Interviewer: The target is a putative NrdI-like protein from the Terrabacteria group, with this sequence: MLVVVYDSLTGLGKKFAKSLEMPSQSVWKKLEEPCILVSRNSGAGQIPWTTKRFIRKYRHLIKGFVINGNQKRYPRTFCGATDKIVEQYGLRHIRNIEGSGTEADRKAVKGFLGQLQTAESVHKSH

The starting minibinder is: SEIEEIEGNLSEEAREWGREGFEDPEDYRSAINELRAFARADPDAARRRLEELKEELEEVDDPVVRMLIRFSIAVLEVILRMMQ

The two are predicted to dock like this:
Amino acid sequence: MLVVVYDSLTGLGKKFAKSLEMPSQSVWKKLEEPCILVSRNSGAGQIPWTTKRFIRKYRHLIKGFVINGNQKRYPRTFCGATDKIVEQYGLRHIRNIEGSGTEADRKAVKGFLGQLQTAESVHKSH
Amino acid sequence: SEIEEIEGNLSEEAREWGREGFEDPEDYRSAINELRAFARADPDAARRRLEELKEELEEVDDPVVRMLIRFSIAVLEVILRMMQ
Repeated sequence: MLVVVYDSLTGLGKKFAKSLEMPSQSVWKKLEEPCILVSRNSGAGQIPWTTKRFIRKYRHLIKGFVINGNQKRYPRTFCGATDKIVEQYGLRHIRNIEGSGTEADRKAVKGFLGQLQTAESVHKSH
Repeated sequence: SEIEEIEGNLSEEAREWGREGFEDPEDYRSAINELRAFARADPDAARRRLEELKEELEEVDDPVVRMLIRFSIAVLEVILRMMQ
């Protein structure tokens, strides 16, 4: 069963994660199931140390990731953590979102989750 | 430096959590700087985060993760106190 893991400082990423209507858990907790990761920028577009620790331990379970950011506060580094995660860890980027996300963001990420679950169901039925 | 000032206000136990919990010294510095920037930008959100961390501590069993959460709590308490 897929879970949503959130690495949130201000609560905005957690709010987005919980809006996806899936089981969710903190980046601090032990992970035992495949996941998508909802993370954030640290400062000027850096990977949060908590996210780096999580990826190093659980990379094999991470099916994709979402980064929330603040375009107004960090216009030059809004996508910085995203590109670094792809470059350093090769993870599948799903979407960048602003703050706690929009309905369009939720629909896009739910669509990705549905595709993962549909692929799993097809394999199981055979 | 501001990191040194924050460290000087931590208990010896809290400093030990930081030394033992982080594999990478750059992550240690990043953790302190991130919490400082956060608390300065929104102290009320930082106080809510502090309470959230205390709740998360009750839900985590991994001793290394517990040290990291306790360190984060201690650092945030110092920063918020220094801002008063």

Designer: All structures and binding outcomes here are computed predictions, and none comes from an experiment.

Interviewer: The first mutant changes binder Tyr28 to Glu, in helix 3. What happens?

Designer: Predicted affinity is essentially unchanged. Neither side chain makes steady contact with the target, which probably explains why trading a ring for a charge matters so little. The starting design remains our template, the best design so far.

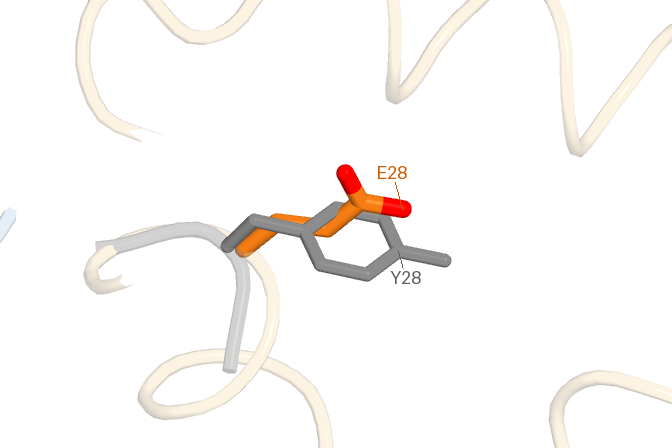
Binder Tyr28 to Glu, with the old side chain gray and the new one orange; target residues, otherwise blue, are too distant to appear. In every panel, a dashed line is a polar contact in that particular model; a bond that most other predictions lack is treated as absent in the text.

Interviewer: What about Val65 to Ile with Leu68 to Phe, both in helix 5?

Designer: The calculation strongly disfavors the pair. Ile65 keeps target Trp28 and adds Trp49, while Phe68 keeps target Trp49 but trades Trp28 and Arg53 for Leu9 and Thr50. The binder shifts, losing its Asp27 salt bridge to target Lys52 and its Glu34 hydrogen bond to target Ser42. The added bulk may not fit the original pose, though neither substitution can be blamed alone.

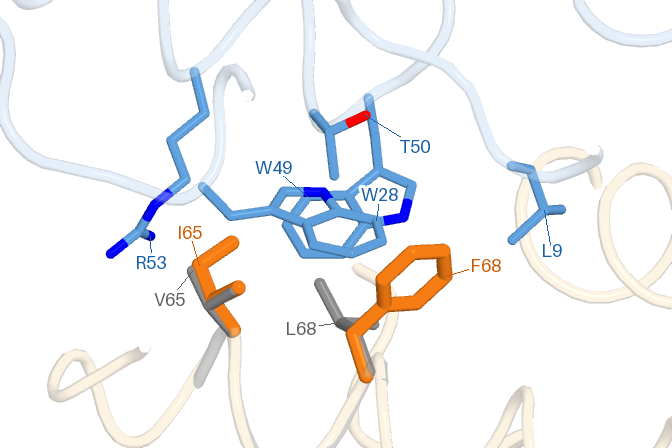
Val65 to Ile and Leu68 to Phe, with the old binder overlaid on the new pose, beside target Leu9, Trp28, Trp49, Thr50 and Arg53.

Interviewer: And Ile69 to Leu, in the same helix?

Designer: This is predicted to boost binding. Both isomers rest against target Trp28, but leucine branches farther from the backbone and may fit the flat ring better. Binder Glu56 now lies against that tryptophan instead of hydrogen bonding to it, and binder Glu52 loses its salt bridge to target Lys14. This mutant becomes the template.

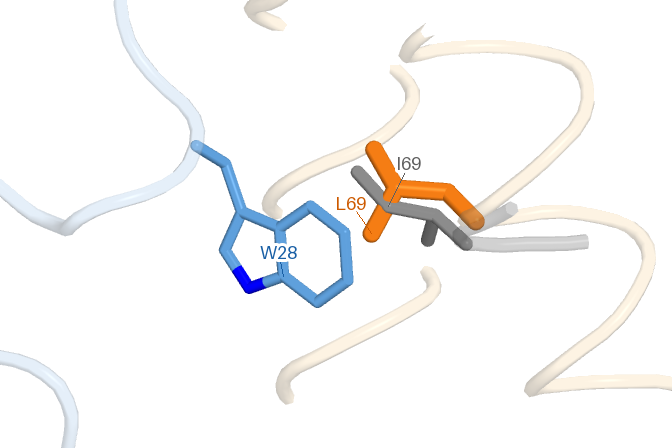
Ile69 to Leu, beside target Trp28.

Interviewer: How does Phe38 to Met in helix 3 fare with Glu56 to Val in helix 4?

Designer: It scores about level with the template, which stays. Methionine covers target Leu9 and Thr10 as phenylalanine does. Valine still touches target Trp28 but gives up the hydrogen bond to Ser26 and the salt bridge to Lys29. Gains elsewhere, including binder Glu52 pairing with target Lys14 again, may compensate.

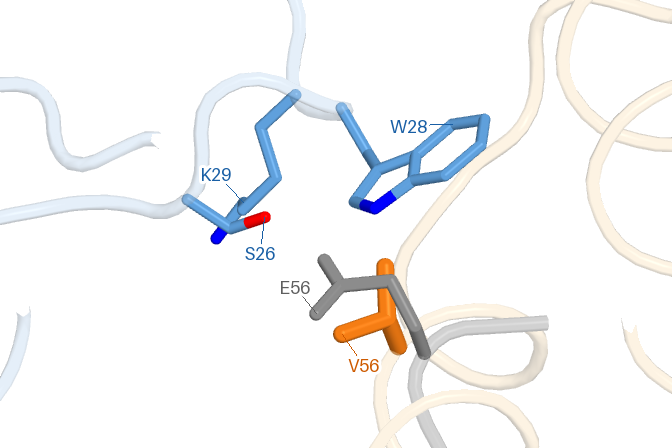
Glu56 to Val, with target Ser26, Trp28 and Lys29.

Interviewer: What comes of Ser30 to Tyr plus Glu34 to Asp, in helix 3?

Designer: Predicted affinity falls sharply. Where Ser30 only grazes target Trp49, tyrosine reaches target Ser42 and hydrogen bonds to it. Asp34 retains the salt bridge to target Arg40, but lacks glutamate's contacts with target Leu9 and Ser42. The shorter acid could be the problem, although this pair cannot establish that.

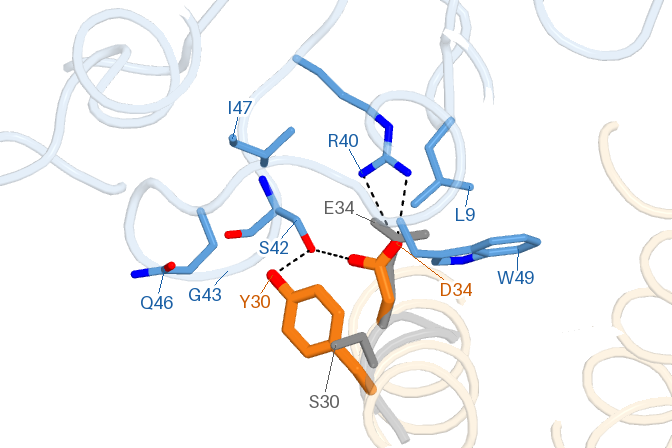
Ser30 to Tyr and Glu34 to Asp, with target residues including Leu9, Arg40, Ser42 and Trp49.

Interviewer: And Ser72 to Tyr, in helix 5?

Designer: It is predicted to destabilize the complex greatly. Serine hardly reaches target Trp28 and Trp49, whereas tyrosine presses against both, and binder Asp27 loses its salt bridge to target Arg56. I infer that a large, rigid ring crowds this spot, so extra contact need not mean a better fit.

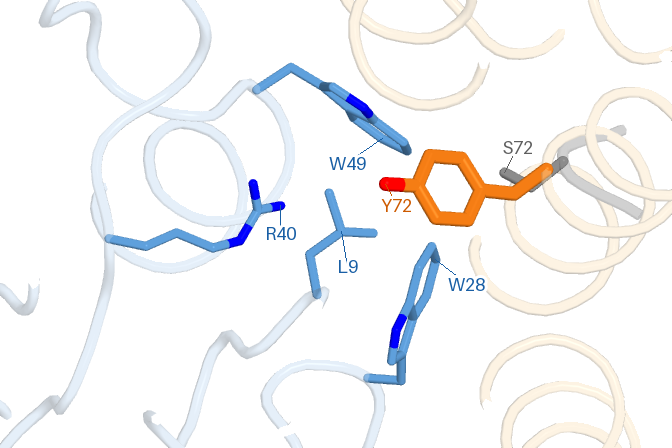
Ser72 to Tyr, among target Leu9, Trp28, Arg40 and Trp49.

Interviewer: What does Asp27 to Glu do in helix 3?

Designer: That mutant scores below the template. Aspartate lies against target Trp49 and pairs with both Lys52 and Arg56 on a target helix. Glutamate keeps the tryptophan and arginine but loses the lysine. The charge is the same, so the longer chain may place it less well in this template.

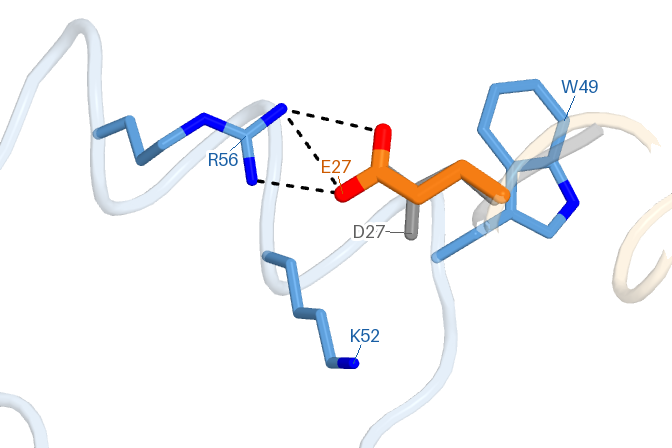
Asp27 to Glu, with target Trp49, Lys52 and Arg56.

Interviewer: What about Glu34 to Asp on its own?

Designer: It is heavily disfavored by the calculation, so it needs no help from binder Tyr30 to cause a large drop. Aspartate still engages target Arg40 and Ser42 and adds a hydrogen bond to the target's Gly43 backbone. However, both it and binder Arg49 lose contact with target Leu9, and binder Asp27 loses target Arg56. Glutamate's extra methylene probably lets it cover the leucine while reaching its polar partners.

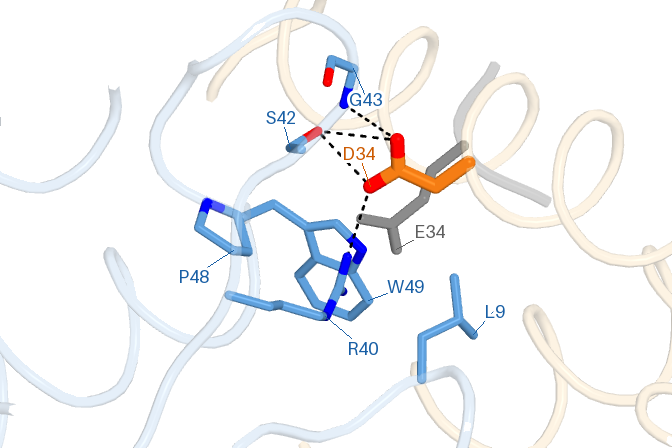
Glu34 to Asp, with target residues including Leu9, Arg40, Ser42 and Gly43.

Interviewer: Next is Phe22 to Leu, in a loop, with Glu59 to Asp in helix 4.

Designer: Together they are predicted to diminish binding substantially. Leu22 still meets target Trp49. Asp59 keeps the salt bridge to target Lys29 but no longer lies along its side chain, and binder Asp27 parts from target Arg56. Both new residues are smaller, and either could contribute.

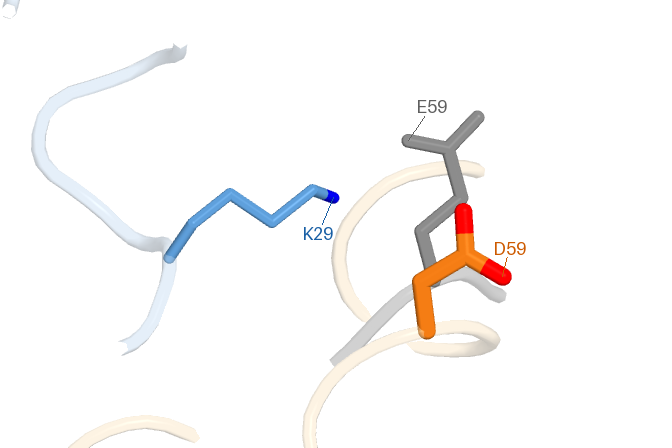
Glu59 to Asp, beside target Lys29.

Interviewer: And Phe22 to Met alone?

Designer: Predicted affinity falls. Methionine also touches target Trp49, and again the bridge from binder Asp27 to target Arg56 disappears. Both replacements at position 22 are consistent with an aromatic ring suiting that tryptophan better than an aliphatic chain does.

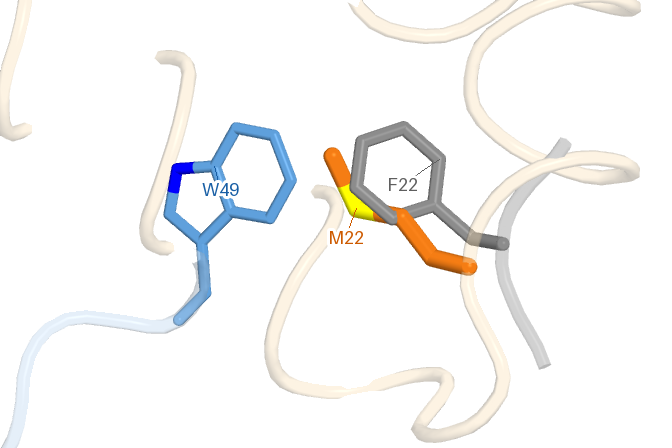
Phe22 to Met, beside target Trp49.

Interviewer: How about Val64 to Ser, in helix 5?

Designer: The calculation has no real preference, so the template stands. Either residue only brushes target Arg53, suggesting that this position contributes little to the interface.

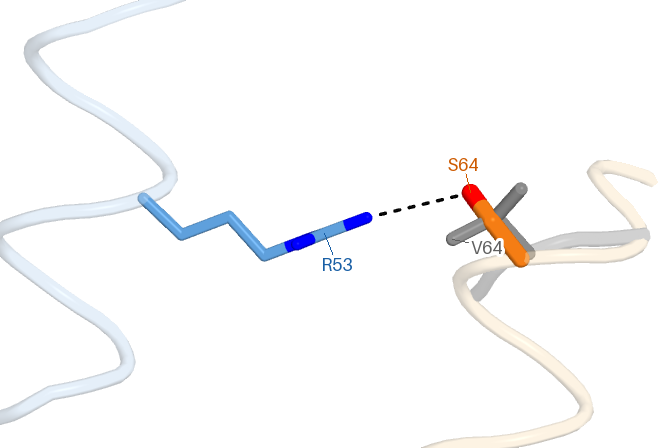
Val64 to Ser, near target Arg53.

Interviewer: What follows from Arg49 to Tyr in helix 4, with Ser72 to Asn in helix 5?

Designer: Predicted affinity rises. Tyr49 gives up arginine's hydrogen bond to the backbone of target Ser8 but stays against Leu9. Asn72, like serine, scarcely touches the two target tryptophans, and binder Ser30 now settles against target Trp49. A neutral ring may suit the leucine better than a charged chain, but the credit cannot be divided. Both substitutions join Leu69 in the template.

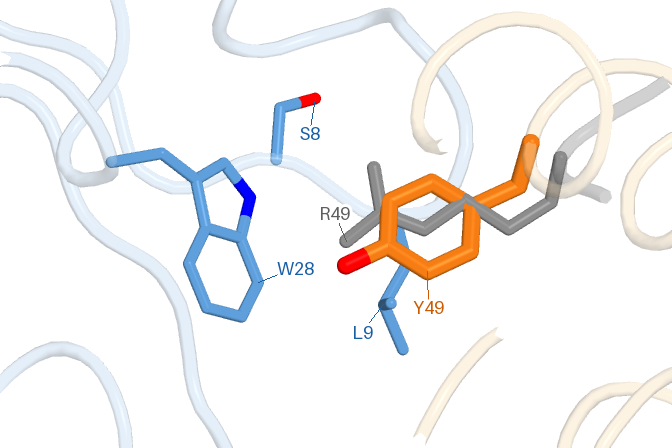
Arg49 to Tyr, with target Ser8, Leu9 and Trp28.

Interviewer: On that template, what about Glu34 to Arg with Glu56 to Asp?

Designer: The pair is predicted to destabilize the complex. Arg34 touches target Ser42 but loses the hydrogen bond to it, along with the contacts to target Leu9 and Arg40. Asp56 keeps target Ser26 and Trp28 but loses Lys29. Reversing one charge and shortening the other acid each removes a salt bridge, which plausibly contributes.

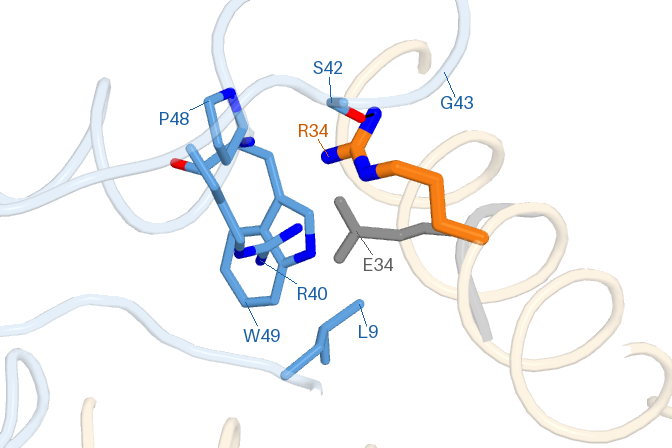
Glu34 to Arg, with target residues including Leu9, Arg40 and Ser42.

Interviewer: And Asp27 to Glu combined with Leu69 back to Ile?

Designer: Predicted affinity holds roughly steady, and the template is kept. Glu27 again misses target Lys52, Ile69 still meets target Trp28, and binder Ser30 slips off target Trp49. Each of these two residues is the less favored option in an earlier template, and the contacts don't explain why they are tolerated together here.

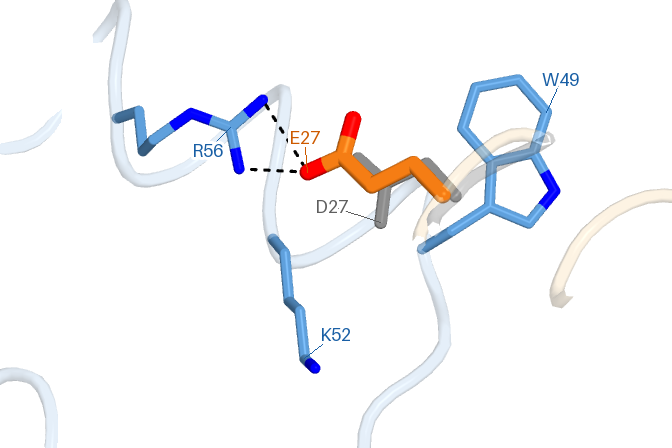
Asp27 to Glu, near target Trp49, Lys52 and Arg56.

Interviewer: What does Asn72 to Glu do?

Designer: It scores about the same as the template, so asparagine stays. Glutamate makes fuller contact with target Trp28 and Trp49. Its flexible chain may fit where tyrosine's ring struggles, while the cost of partly burying a charge could cancel any gain.

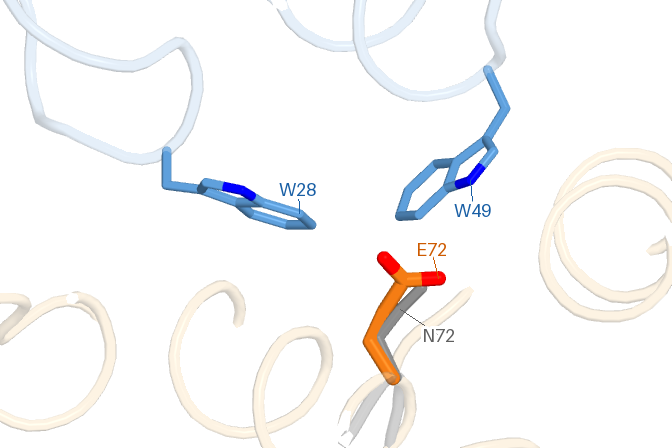
Asn72 to Glu, with target Trp28 and Trp49.

Interviewer: How does Tyr49 back to Arg fare alongside Val65 to Ile?

Designer: This mutant scores far below the template. Arg49 recovers the hydrogen bond to target Ser8 and keeps Leu9, Ile65 stays on target Trp28, and binder Ser30 loses its hold on target Trp49. Both mutants carrying Ile65 fare very poorly, hinting at tight space there, but that substitution never appears alone.

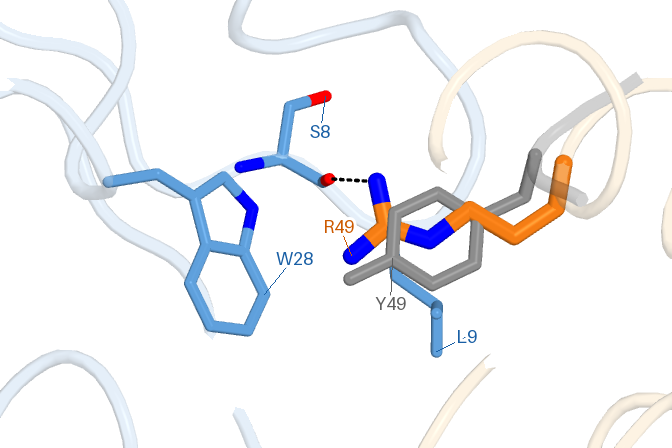
Tyr49 to Arg, with target Ser8, Leu9 and Trp28.

Interviewer: And Leu69 to Gln?

Designer: It is predicted to diminish binding. Glutamine still lies against target Trp28, but its polar amide is probably a poorer partner for the ring than leucine's hydrocarbon. Binder Glu56 also loses its salt bridge to target Lys29.

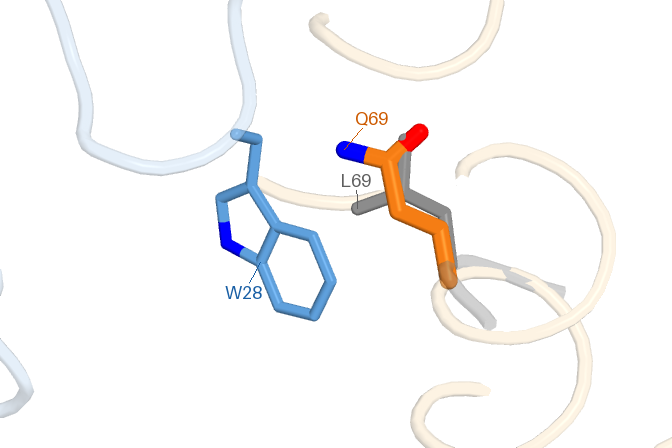
Leu69 to Gln, beside target Trp28.

Interviewer: Which design comes out best overall?

Designer: The one carrying Ile69 to Leu, Arg49 to Tyr and Ser72 to Asn. It scores far above the start, and its interface is modelled with confidence. Its sequence is: SEIEEIEGNLSEEAREWGREGFEDPEDYRSAINELRAFARADPDAARRYLEELKEELEEVDDPVVRMLLRFNIAVLEVILRMMQ

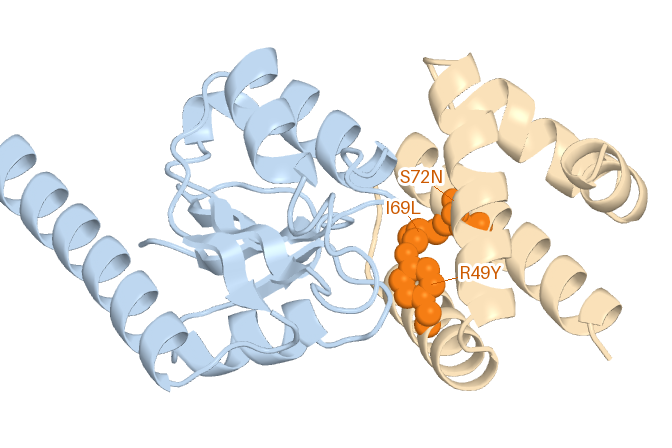
The final complex, with the target pale blue, the binder pale orange and side chains that differ from the start as orange spheres.

Interviewer: So what does this target want from a binder?

Designer: The predictions favor closely fitted nonpolar cover for the target's Trp28, Trp49 and Leu9. Target Trp28 is met by binder Leu53, Val60, Val65 and Leu69, with leucine preferred at 69 over isoleucine or glutamine in single substitutions. Target Trp49 is met by binder Phe22, Ser30, Ala31 and Leu68, with the aromatic ring preferred at 22. Target Leu9 is covered by binder Phe38 and Tyr49, although the gain with tyrosine is seen only together with binder Asn72.

Around these patches, the predictions favor acids long enough to reach the target's basic residues. The clearest case is binder Glu34, which spans target Leu9, Arg40 and Ser42. Binder Asp27 pairs with target Lys52 and Arg56, though its advantage over glutamate depends on context. Binder Glu56 and Glu59 pair with target Lys29, while binder Glu52 and Asp62 meet target Lys14 and Lys57, respectively.

On the binder, the calculations argue against shortening Glu34, putting tyrosine at 72 or making 69 polar. Less certainly, since the evidence comes from paired substitutions, they discourage a positive charge at 34 and extra bulk at 65 and 68. Positions 28 and 64, which have little or no contact with the target, tolerate the changes tried.